Fitting an antibody Fv to a DUF4329 protein

This site asks a binder to cover hydrophobic side chains while accommodating the arginines, lysines and serines around them, which need either water or polar partners. The target is a DUF4329 domain-containing protein from Dehalococcoides mccartyi, possibly a single domain of it. All structures and outcomes here come from computation, and no affinity has been measured.

Target sequence: MEREIGVLICKSHQGRLSAGPPAHGDRDSVKVPVKCPAGTDPVALWHTHPSGSLRLSSTDVQTGKDHQIPYICVSNGKKGSTRCYKIKRD

Starting Fv: VH: QVQLVQSGAEVKKPGASVKVSCKASGYTFTKYDLHWVRQAPGQGLEWMGEILFQLDYINYNEKFKSRVTMTRDTSTSTVYMELSSLRSEDTAVYYCARSPPGGPFDLWGQGTTVTVSS VL: DIQMTQSPSSLSASVGDRVTITCRASQGIGKKLAWYQQKPGKAPKLLIYSASNLHTGVPSRFSGSGSGTDFTFTISSLQPEDIATYYCQQYNGDPLTFGQGTKLEIK

Backbone model:
């Protein structure tokens, strides 16, 4: 059974990107700890959709809003098939 | 009264443009996405694109991407769809519809008839 | 694009009959499928989402089932007000696509 995988992407003050440890979830959800190392800030939450969809759910959008993450990215496992969405502030 | 109210019917010549409005009321406008769907006379439904309000993203059906522009005005809870370079096959009823992110179309506007004729 | 094929294109049935409409996706869509009812001159109306969940206010004679590529919509006991065209729609992949519709008439 394929499961969602999620990764938090952090950005340093110098603009260097780093990835946090992968989190593993269920077929249709994953909980990624939203905590970046000292000196970095969250910039994106990346995750997979085993269904093959590049669309975000309400839960995906709410997670980005709750943690003030600028981007939520989704991949369906195909090379070059990743879409990133900018989360609009309320 | 949760509703989507669209602008009135339009008659256009080939080559012109049309801009249809869709005004939302009775719900939190920014919590849902809005879609445009058209239906030619006697035909099925065709999705044209969407505005993802909680995301800074507008997603067009590639079939229409060169001719369609979708915009929004959050101060009036209104979205617009403009279709340019009109042809007779663009004669259709144009609907706006809302969805929760990643969800089905749970509310539809009344439709706007656009007729393209010489 | 994910093509949605409905069957049949039209049907005629009597009040009280059990009516079944099928919808097939050209590739797997999980349960990201909705059914809409459209009466002449009116906008479509959501009946079923996530393949089997009844939308609020929809009578219980309507039901849906399926997952992956094959989906079924059922009216357990046809009523006169059910005269309409029915559409399935996938919302798993872009572009969002509808079946060609099934026109239901009462004999």
């Amino acid at each position: 059974m394929e499961r969602e995988i999620g990764v938090l992407i952090c950005k340093s003050h110098q603009g260097r990107l780093s990835a946090g440890p992968p989190a593993h979830g269920d077929r249709d959800s994953v909980k990624v700890p939203v905590k970046c190392p000292a000196g970095t800030d969250p910039v994106a939450l990346w995750h997979t959709h085993p269904s093959g969809s590049l669309r975000l759910s309400s839960t995906d959008v709410q997670t980005g809003k709750d943690h003030q993450i600028p981007y939520i990215c989704v991949s369906n496992g195909k090379k070059g098939s990743t879409r990133c969405y900018k989360i609009k502030r309320d | 009264q949760v509703q989507l109210v669209q602008s009135g019917a339009e008659v256009k010549k080939p080559g012109a443009s049309v801009k249809v409005s869709c005004k939302a009321s009775g719900y939190t406008f920014t919590k849902y996405d809005l879609h445009w769907v058209r239906q030619a006379p006697g035909q099925g439904l065709e999705w044209m694109g969407e505005i993802l309000f909680q995301l800074d993203y507008i997603n067009y059906n590639e079939k229409f991407k060169s001719r369609v522009t979708m915009t929004r005005d959050t101060s009036t809870s209104t979205v617009y769809m403009e279709l340019s370079s009109l042809r007779s096959e663009d004669t259709a009823v144009y609907y706006c519809a809302r969805s929760p992110p990643g969800g089905p179309f749970d509310l539809w506007g009344q439709g706007t008839t656009v007729t393209v004729s010489s | 694009d994910i093509q949605m094929t409905q069957s049949p294109s039209s049907l005629s049935a009597s009040v009280g009959d059990r009516v079944t409409i099928t919808c097939r996706a050209s590739q797997g869509i999980g349960k990201k499928l909705a059914w809409y009812q459209q009466k002449p001159g009116k906008a479509p109306k959501l009946l079923i989402y996530s393949a089997s969940n009844l939308h609020t206010g929809v009578p219980s004679r309507f039901s849906g089932s399926g997952s992956g590529t094959d989906f079924t919509f059922t009216i357990s006991s046809l009523q006169p007000e059910d005269i309409a065209t029915y559409y399935c729609q996938q919302y798993n992949g872009d572009p969002l696509t509808f079946g060609q519709g099934t026109k239901l008439e009462i004999k």

H: and L: mark the binder's heavy and light chains, and residues without a prefix belong to the target. Numbering is sequential along each chain rather than following an antibody scheme.

In the starting model, CDR-H2 covers target Leu56, Val61 and Tyr85, while CDR-H3 makes backbone hydrogen bonds with Leu56 and Ser58. H:Glu50 and L:Asp94 form salt bridges with Arg55, and L:Asp94 also pairs with Arg83. Each round is compared with the best design so far.

Round 1 tries H:Leu52Ile in CDR-H2, and it ranks far worse. The leucine only grazes target Tyr85, yet with isoleucine the model finds no reliable binding arrangement. Branching next to the backbone may disturb the loop, though so light a contact does not explain the loss.

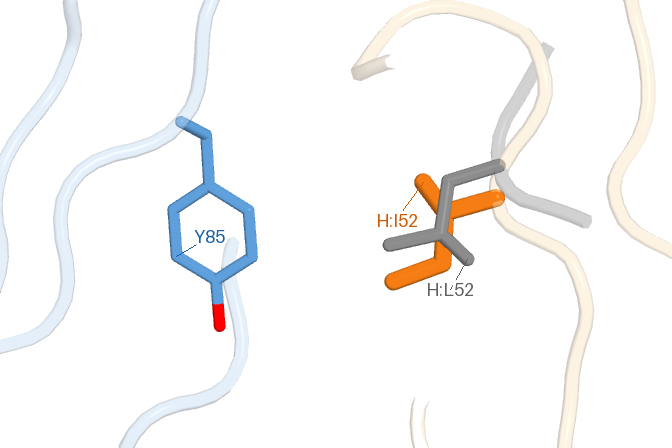
H:Leu52Ile beside target Tyr85, with the old side chain gray, the new one orange and target residues blue. Here and below, any dashes link polar atoms that lie close in one sampled model; a bond that most other predictions lack is treated as absent in the text.

In round 2, L:Tyr91Val in CDR-L3 is predicted to be tolerated. Either residue makes only marginal contact with target Arg55. Elsewhere, H:Lys31 gains a salt bridge with Asp90 but approaches the like-charged Lys65, effects that may offset each other. The tyrosine stays.

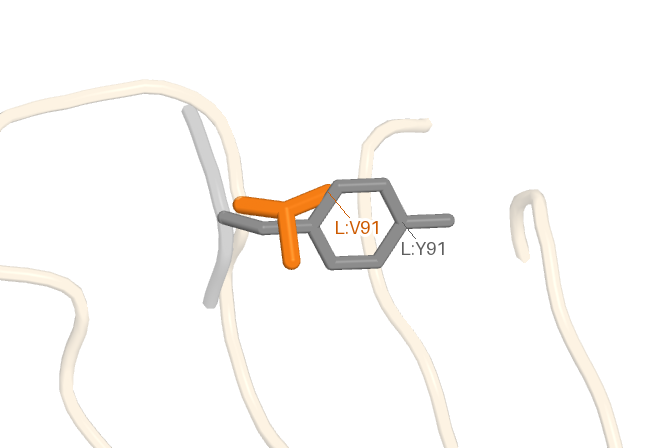
A close-up of L:Tyr91Val.

Round 3, L:Asn92Thr, ranks far worse. This CDR-L3 asparagine rests against target Ser53 and hydrogen bonds to it through its own backbone, whereas the threonine variant cannot be placed with confidence. Threonine is polar too, so polarity alone seems insufficient.

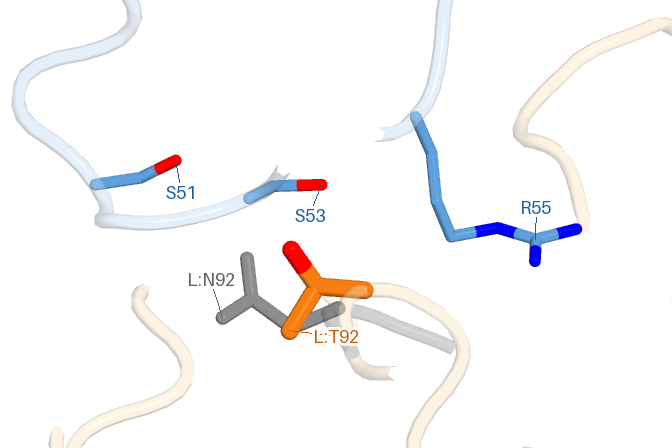
L:Asn92Thr overlaid on the earlier design's pose, with target Ser51, Ser53 and Arg55.

With L:Asn92Leu in round 4, the Fv is less likely to bind, by the model. Again no dependable complex emerges, so the fate of the Ser53 contact is unknown. Leucine is roughly asparagine's shape but lacks its amide, which may matter beside target serines. The starting design remains in place.

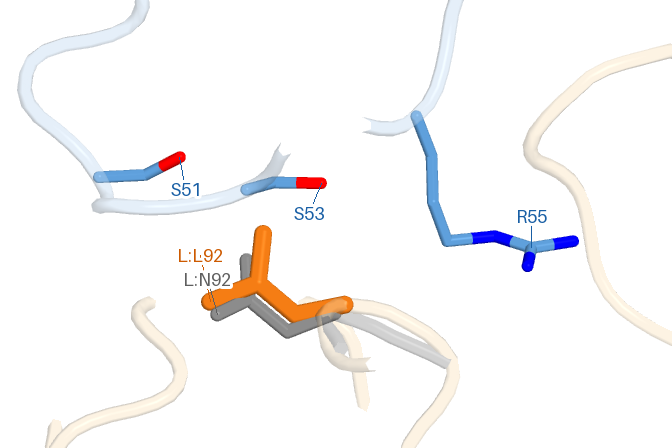
L:Asn92Leu superimposed on the earlier design's pose, near target Ser51, Ser53 and Arg55.

Round 5 makes H:Leu55Ala in CDR-H2, which ranks better. Leucine lies against target Leu56, Val61 and Tyr85, and alanine keeps only Tyr85. However, H:Leu52 now reaches Leu56, H:Tyr57 hydrogen bonds to Arg83, and the L:Tyr91 backbone bonds to Arg55, although L:Asp94 loses its salt bridge with Arg55. A smaller side chain plausibly lets the surrounding residues settle against the target. The mutation is carried forward.

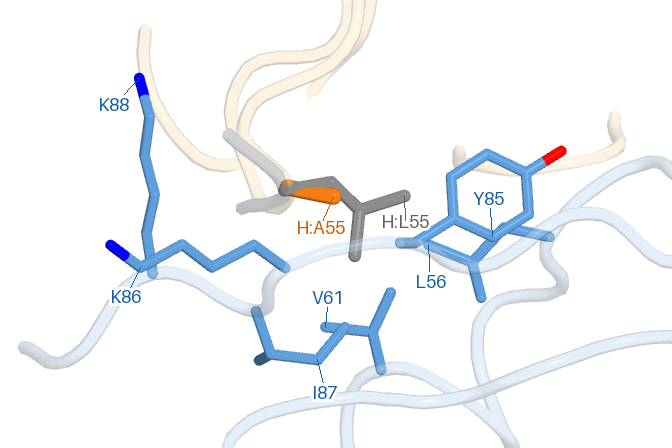
H:Leu55Ala among target Leu56, Val61, Tyr85, Lys86, Ile87 and Lys88.

H:Tyr57Phe, in round 6, leaves the ranking about the same. Removing the hydroxyl costs the hydrogen bond to target Arg83, but the ring still lies against Arg83 and Tyr85. Nearby, H:Asp56 gains contact with Lys88 and H:Leu52 leaves Leu56. The ring appears to matter more than the hydroxyl. Tyrosine is retained.

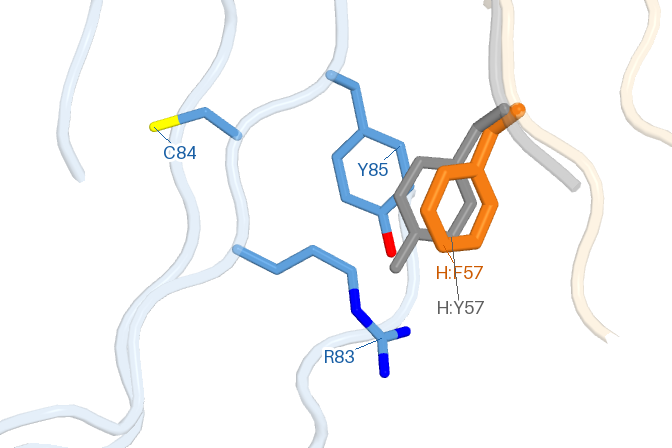
H:Tyr57Phe with target Arg83, Cys84 and Tyr85.

Round 7 tests L:Asn92Asp, which is predicted to be damaging. In the best design so far, the asparagine hydrogen bonds to both the backbone and side chain of target Ser51. Aspartate keeps only the backbone bond to Ser53, probably because a carboxylate cannot donate hydrogen bonds as an amide does. L:Gln27 picks up the Ser51 backbone, but H:Pro101 loses its bond to Ser58, so the cost may not be purely local. Asparagine stays.

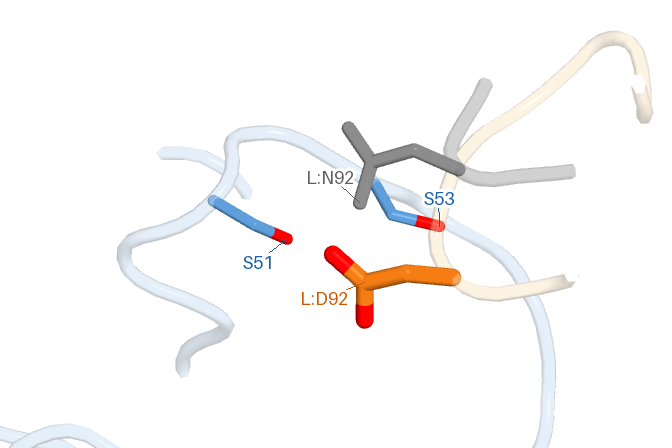
L:Asn92Asp next to target Ser51 and Ser53.

In round 8, L:Gln27Glu in CDR-L1 ranks about level and is not kept. Neither residue holds a steady contact with the target, so the added charge seems to find no partner.

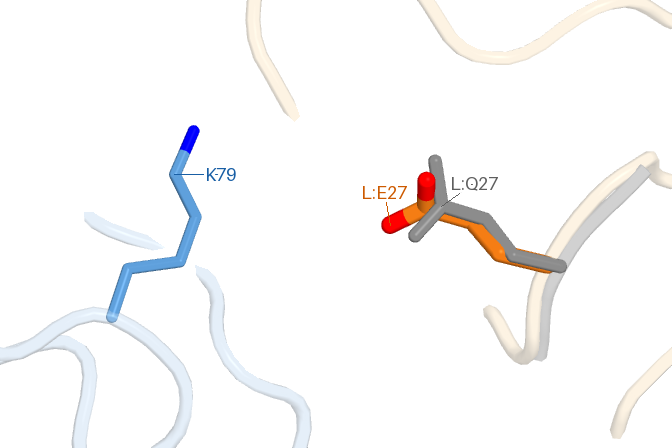
L:Gln27Glu with target Lys79.

Round 9 brings H:Asp56Trp in CDR-H2, predicted to be tolerated. Both residues make a backbone-to-backbone hydrogen bond with target Lys86. Tryptophan also lies along Lys86 and Lys88, and H:Ala55 reaches Ile87, while H:Leu52 loses Leu56. The extra surface brings no net gain, suggesting that the backbone bond is what counts here. Aspartate remains.

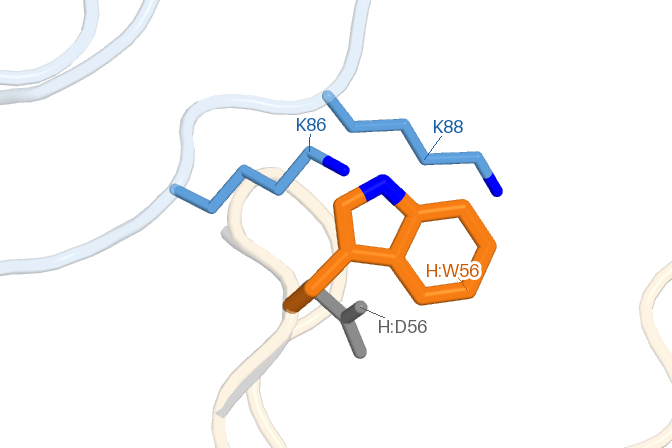
H:Asp56Trp alongside target Lys86 and Lys88.

Round 10, H:Pro101Thr in CDR-H3, is predicted to be advantageous. Proline sits against target Ser58 and Val61, with a bond from its backbone to Ser58. Threonine contacts Leu56, Ser57 and Val61 and pairs backbone to backbone with Ser58. L:Asp94 regains its Arg55 salt bridge, while the H:Leu52 contact with Leu56 and the L:Tyr91 bond to Arg55 disappear. Removing the proline ring may let the loop follow this stretch of target more closely. The threonine joins H:Ala55 in the best design so far.

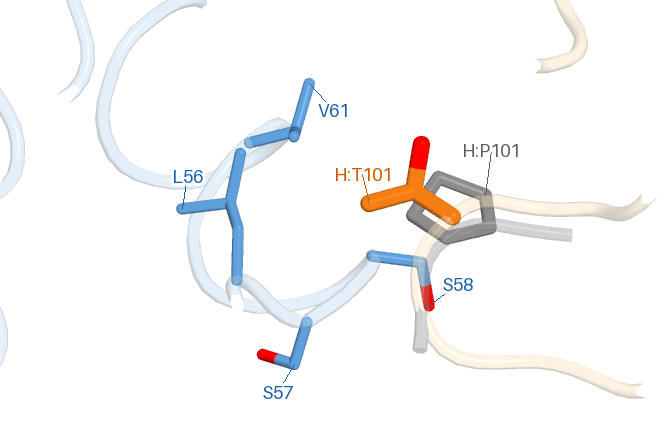
H:Pro101Thr with target Leu56, Ser57, Ser58 and Val61.

In round 11, H:Ala55Tyr ranks worse. Where alanine touches Tyr85, tyrosine also reaches target Leu56, Val61, Ile72, Lys86 and Ile87. But H:Gln54 shifts from Val61 to Lys65, and H:Thr101 loses both its Ser57 contact and its Ser58 backbone bond. As with leucine, bulk here seems to buy local contacts at the expense of neighboring ones. Alanine is kept.

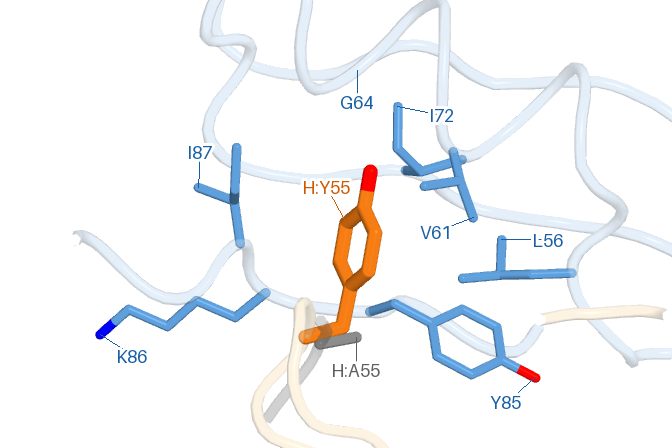
H:Ala55Tyr amid target Leu56, Val61, Gly64, Ile72, Tyr85, Lys86 and Ile87.

Round 12 tries L:Gly93Ser in CDR-L3, with no real change in rank. Glycine brushes target Arg55, and serine adds only a glancing contact with Ser53. There appears to be room for it but little to gain, and glycine stays.

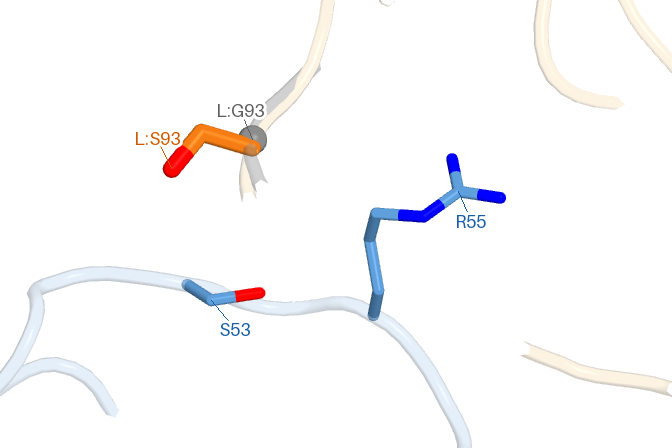
L:Gly93Ser near target Ser53 and Arg55.

H:Phe53Met in round 13 makes the design more likely to bind, by the model. Both residues at this CDR-H2 position only skim target Lys88, so their own contacts do not explain the gain. The adjacent H:Gln54 now leans on Lys65, and perhaps the more flexible methionine allows that adjustment. This mutation is carried forward too.

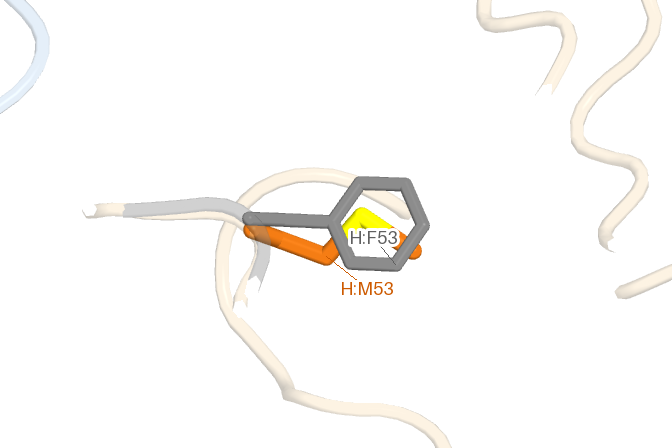
A close-up of H:Phe53Met.

Round 14, L:Gly30Asp in CDR-L1, is predicted to be neutral. Glycine has no stable target contact and aspartate scarcely reaches Ser51, consistent with a position on the rim of the interface. It is not adopted.

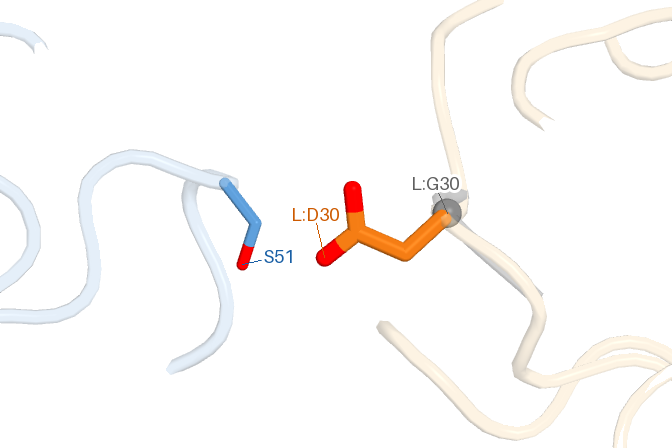
L:Gly30Asp with target Ser51.

Round 15 repeats L:Gly93Ser, now with H:Met53 present, and again it ranks about the same. Either residue just brushes target Arg55, and glycine is retained.

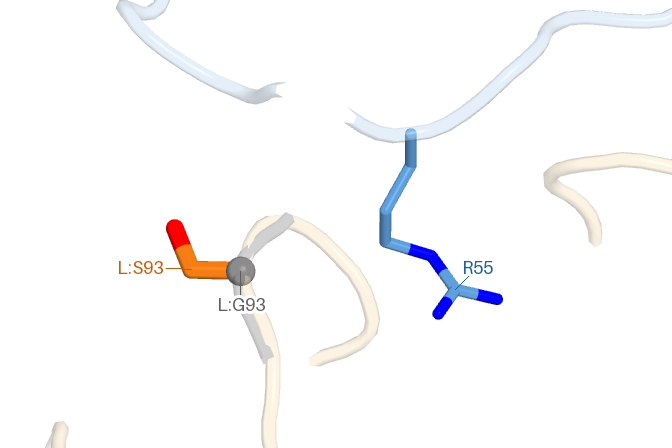
L:Gly93Ser beside target Arg55.

In round 16, H:Phe105Ile in CDR-H3 is predicted to be tolerated. Neither side chain steadily engages the target. H:Leu52 regains Leu56 and the L:Tyr91 backbone bonds to Arg55 again, but the rank holds, so these contacts alone seem not to be decisive. Phenylalanine stays.

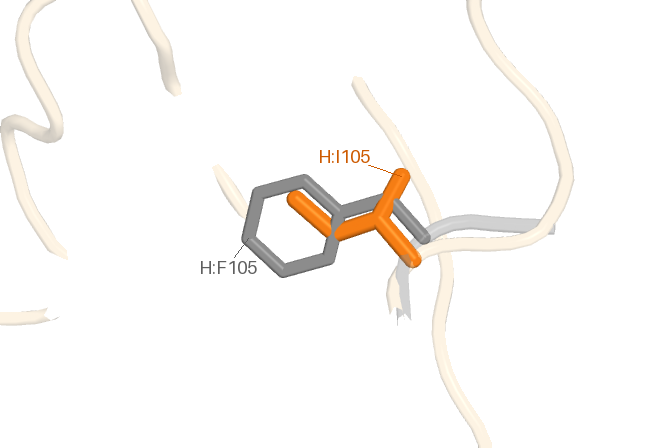
A close-up of H:Phe105Ile.

The best design overall is H:Phe53Met + H:Leu55Ala + H:Pro101Thr. It ranks far better than the start, and its predicted interface is moderately confident.

Final Fv: VH: QVQLVQSGAEVKKPGASVKVSCKASGYTFTKYDLHWVRQAPGQGLEWMGEILMQADYINYNEKFKSRVTMTRDTSTSTVYMELSSLRSEDTAVYYCARSPTGGPFDLWGQGTTVTVSS VL: DIQMTQSPSSLSASVGDRVTITCRASQGIGKKLAWYQQKPGKAPKLLIYSASNLHTGVPSRFSGSGSGTDFTFTISSLQPEDIATYYCQQYNGDPLTFGQGTKLEIK

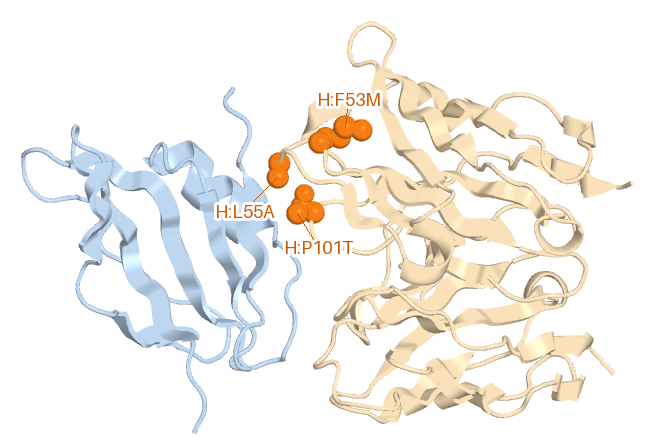
The whole final complex, with the target pale blue, the binder pale orange and side chains that differ from the start as orange spheres.

The predictions favor a binder whose CDR-H2 fits closely along target Arg83 to Lys88. That means a small side chain at H:55 against Tyr85 and Ile87, an aromatic ring at H:57 over Arg83 and Tyr85, and backbone hydrogen bonds from H:54 and H:56 to Lys88 and Lys86. Leucine is preferred to isoleucine at H:52, and methionine to phenylalanine at H:53, for reasons that remain unclear. In CDR-H3, threonine at H:101 suits the stretch from Leu56 to Val61, and in CDR-L3, the asparagine amide is favored at L:92 beside the serine loop. The acidic H:Glu50 and L:Asp94 pair with the target's arginines, with L:Leu96 against Arg55, though no round tests these three.

The predictions argue against bulk at H:55 and against threonine, leucine or aspartate at L:92. They show no benefit from extra negative charge at L:27 or L:30, or from a large aromatic at H:56.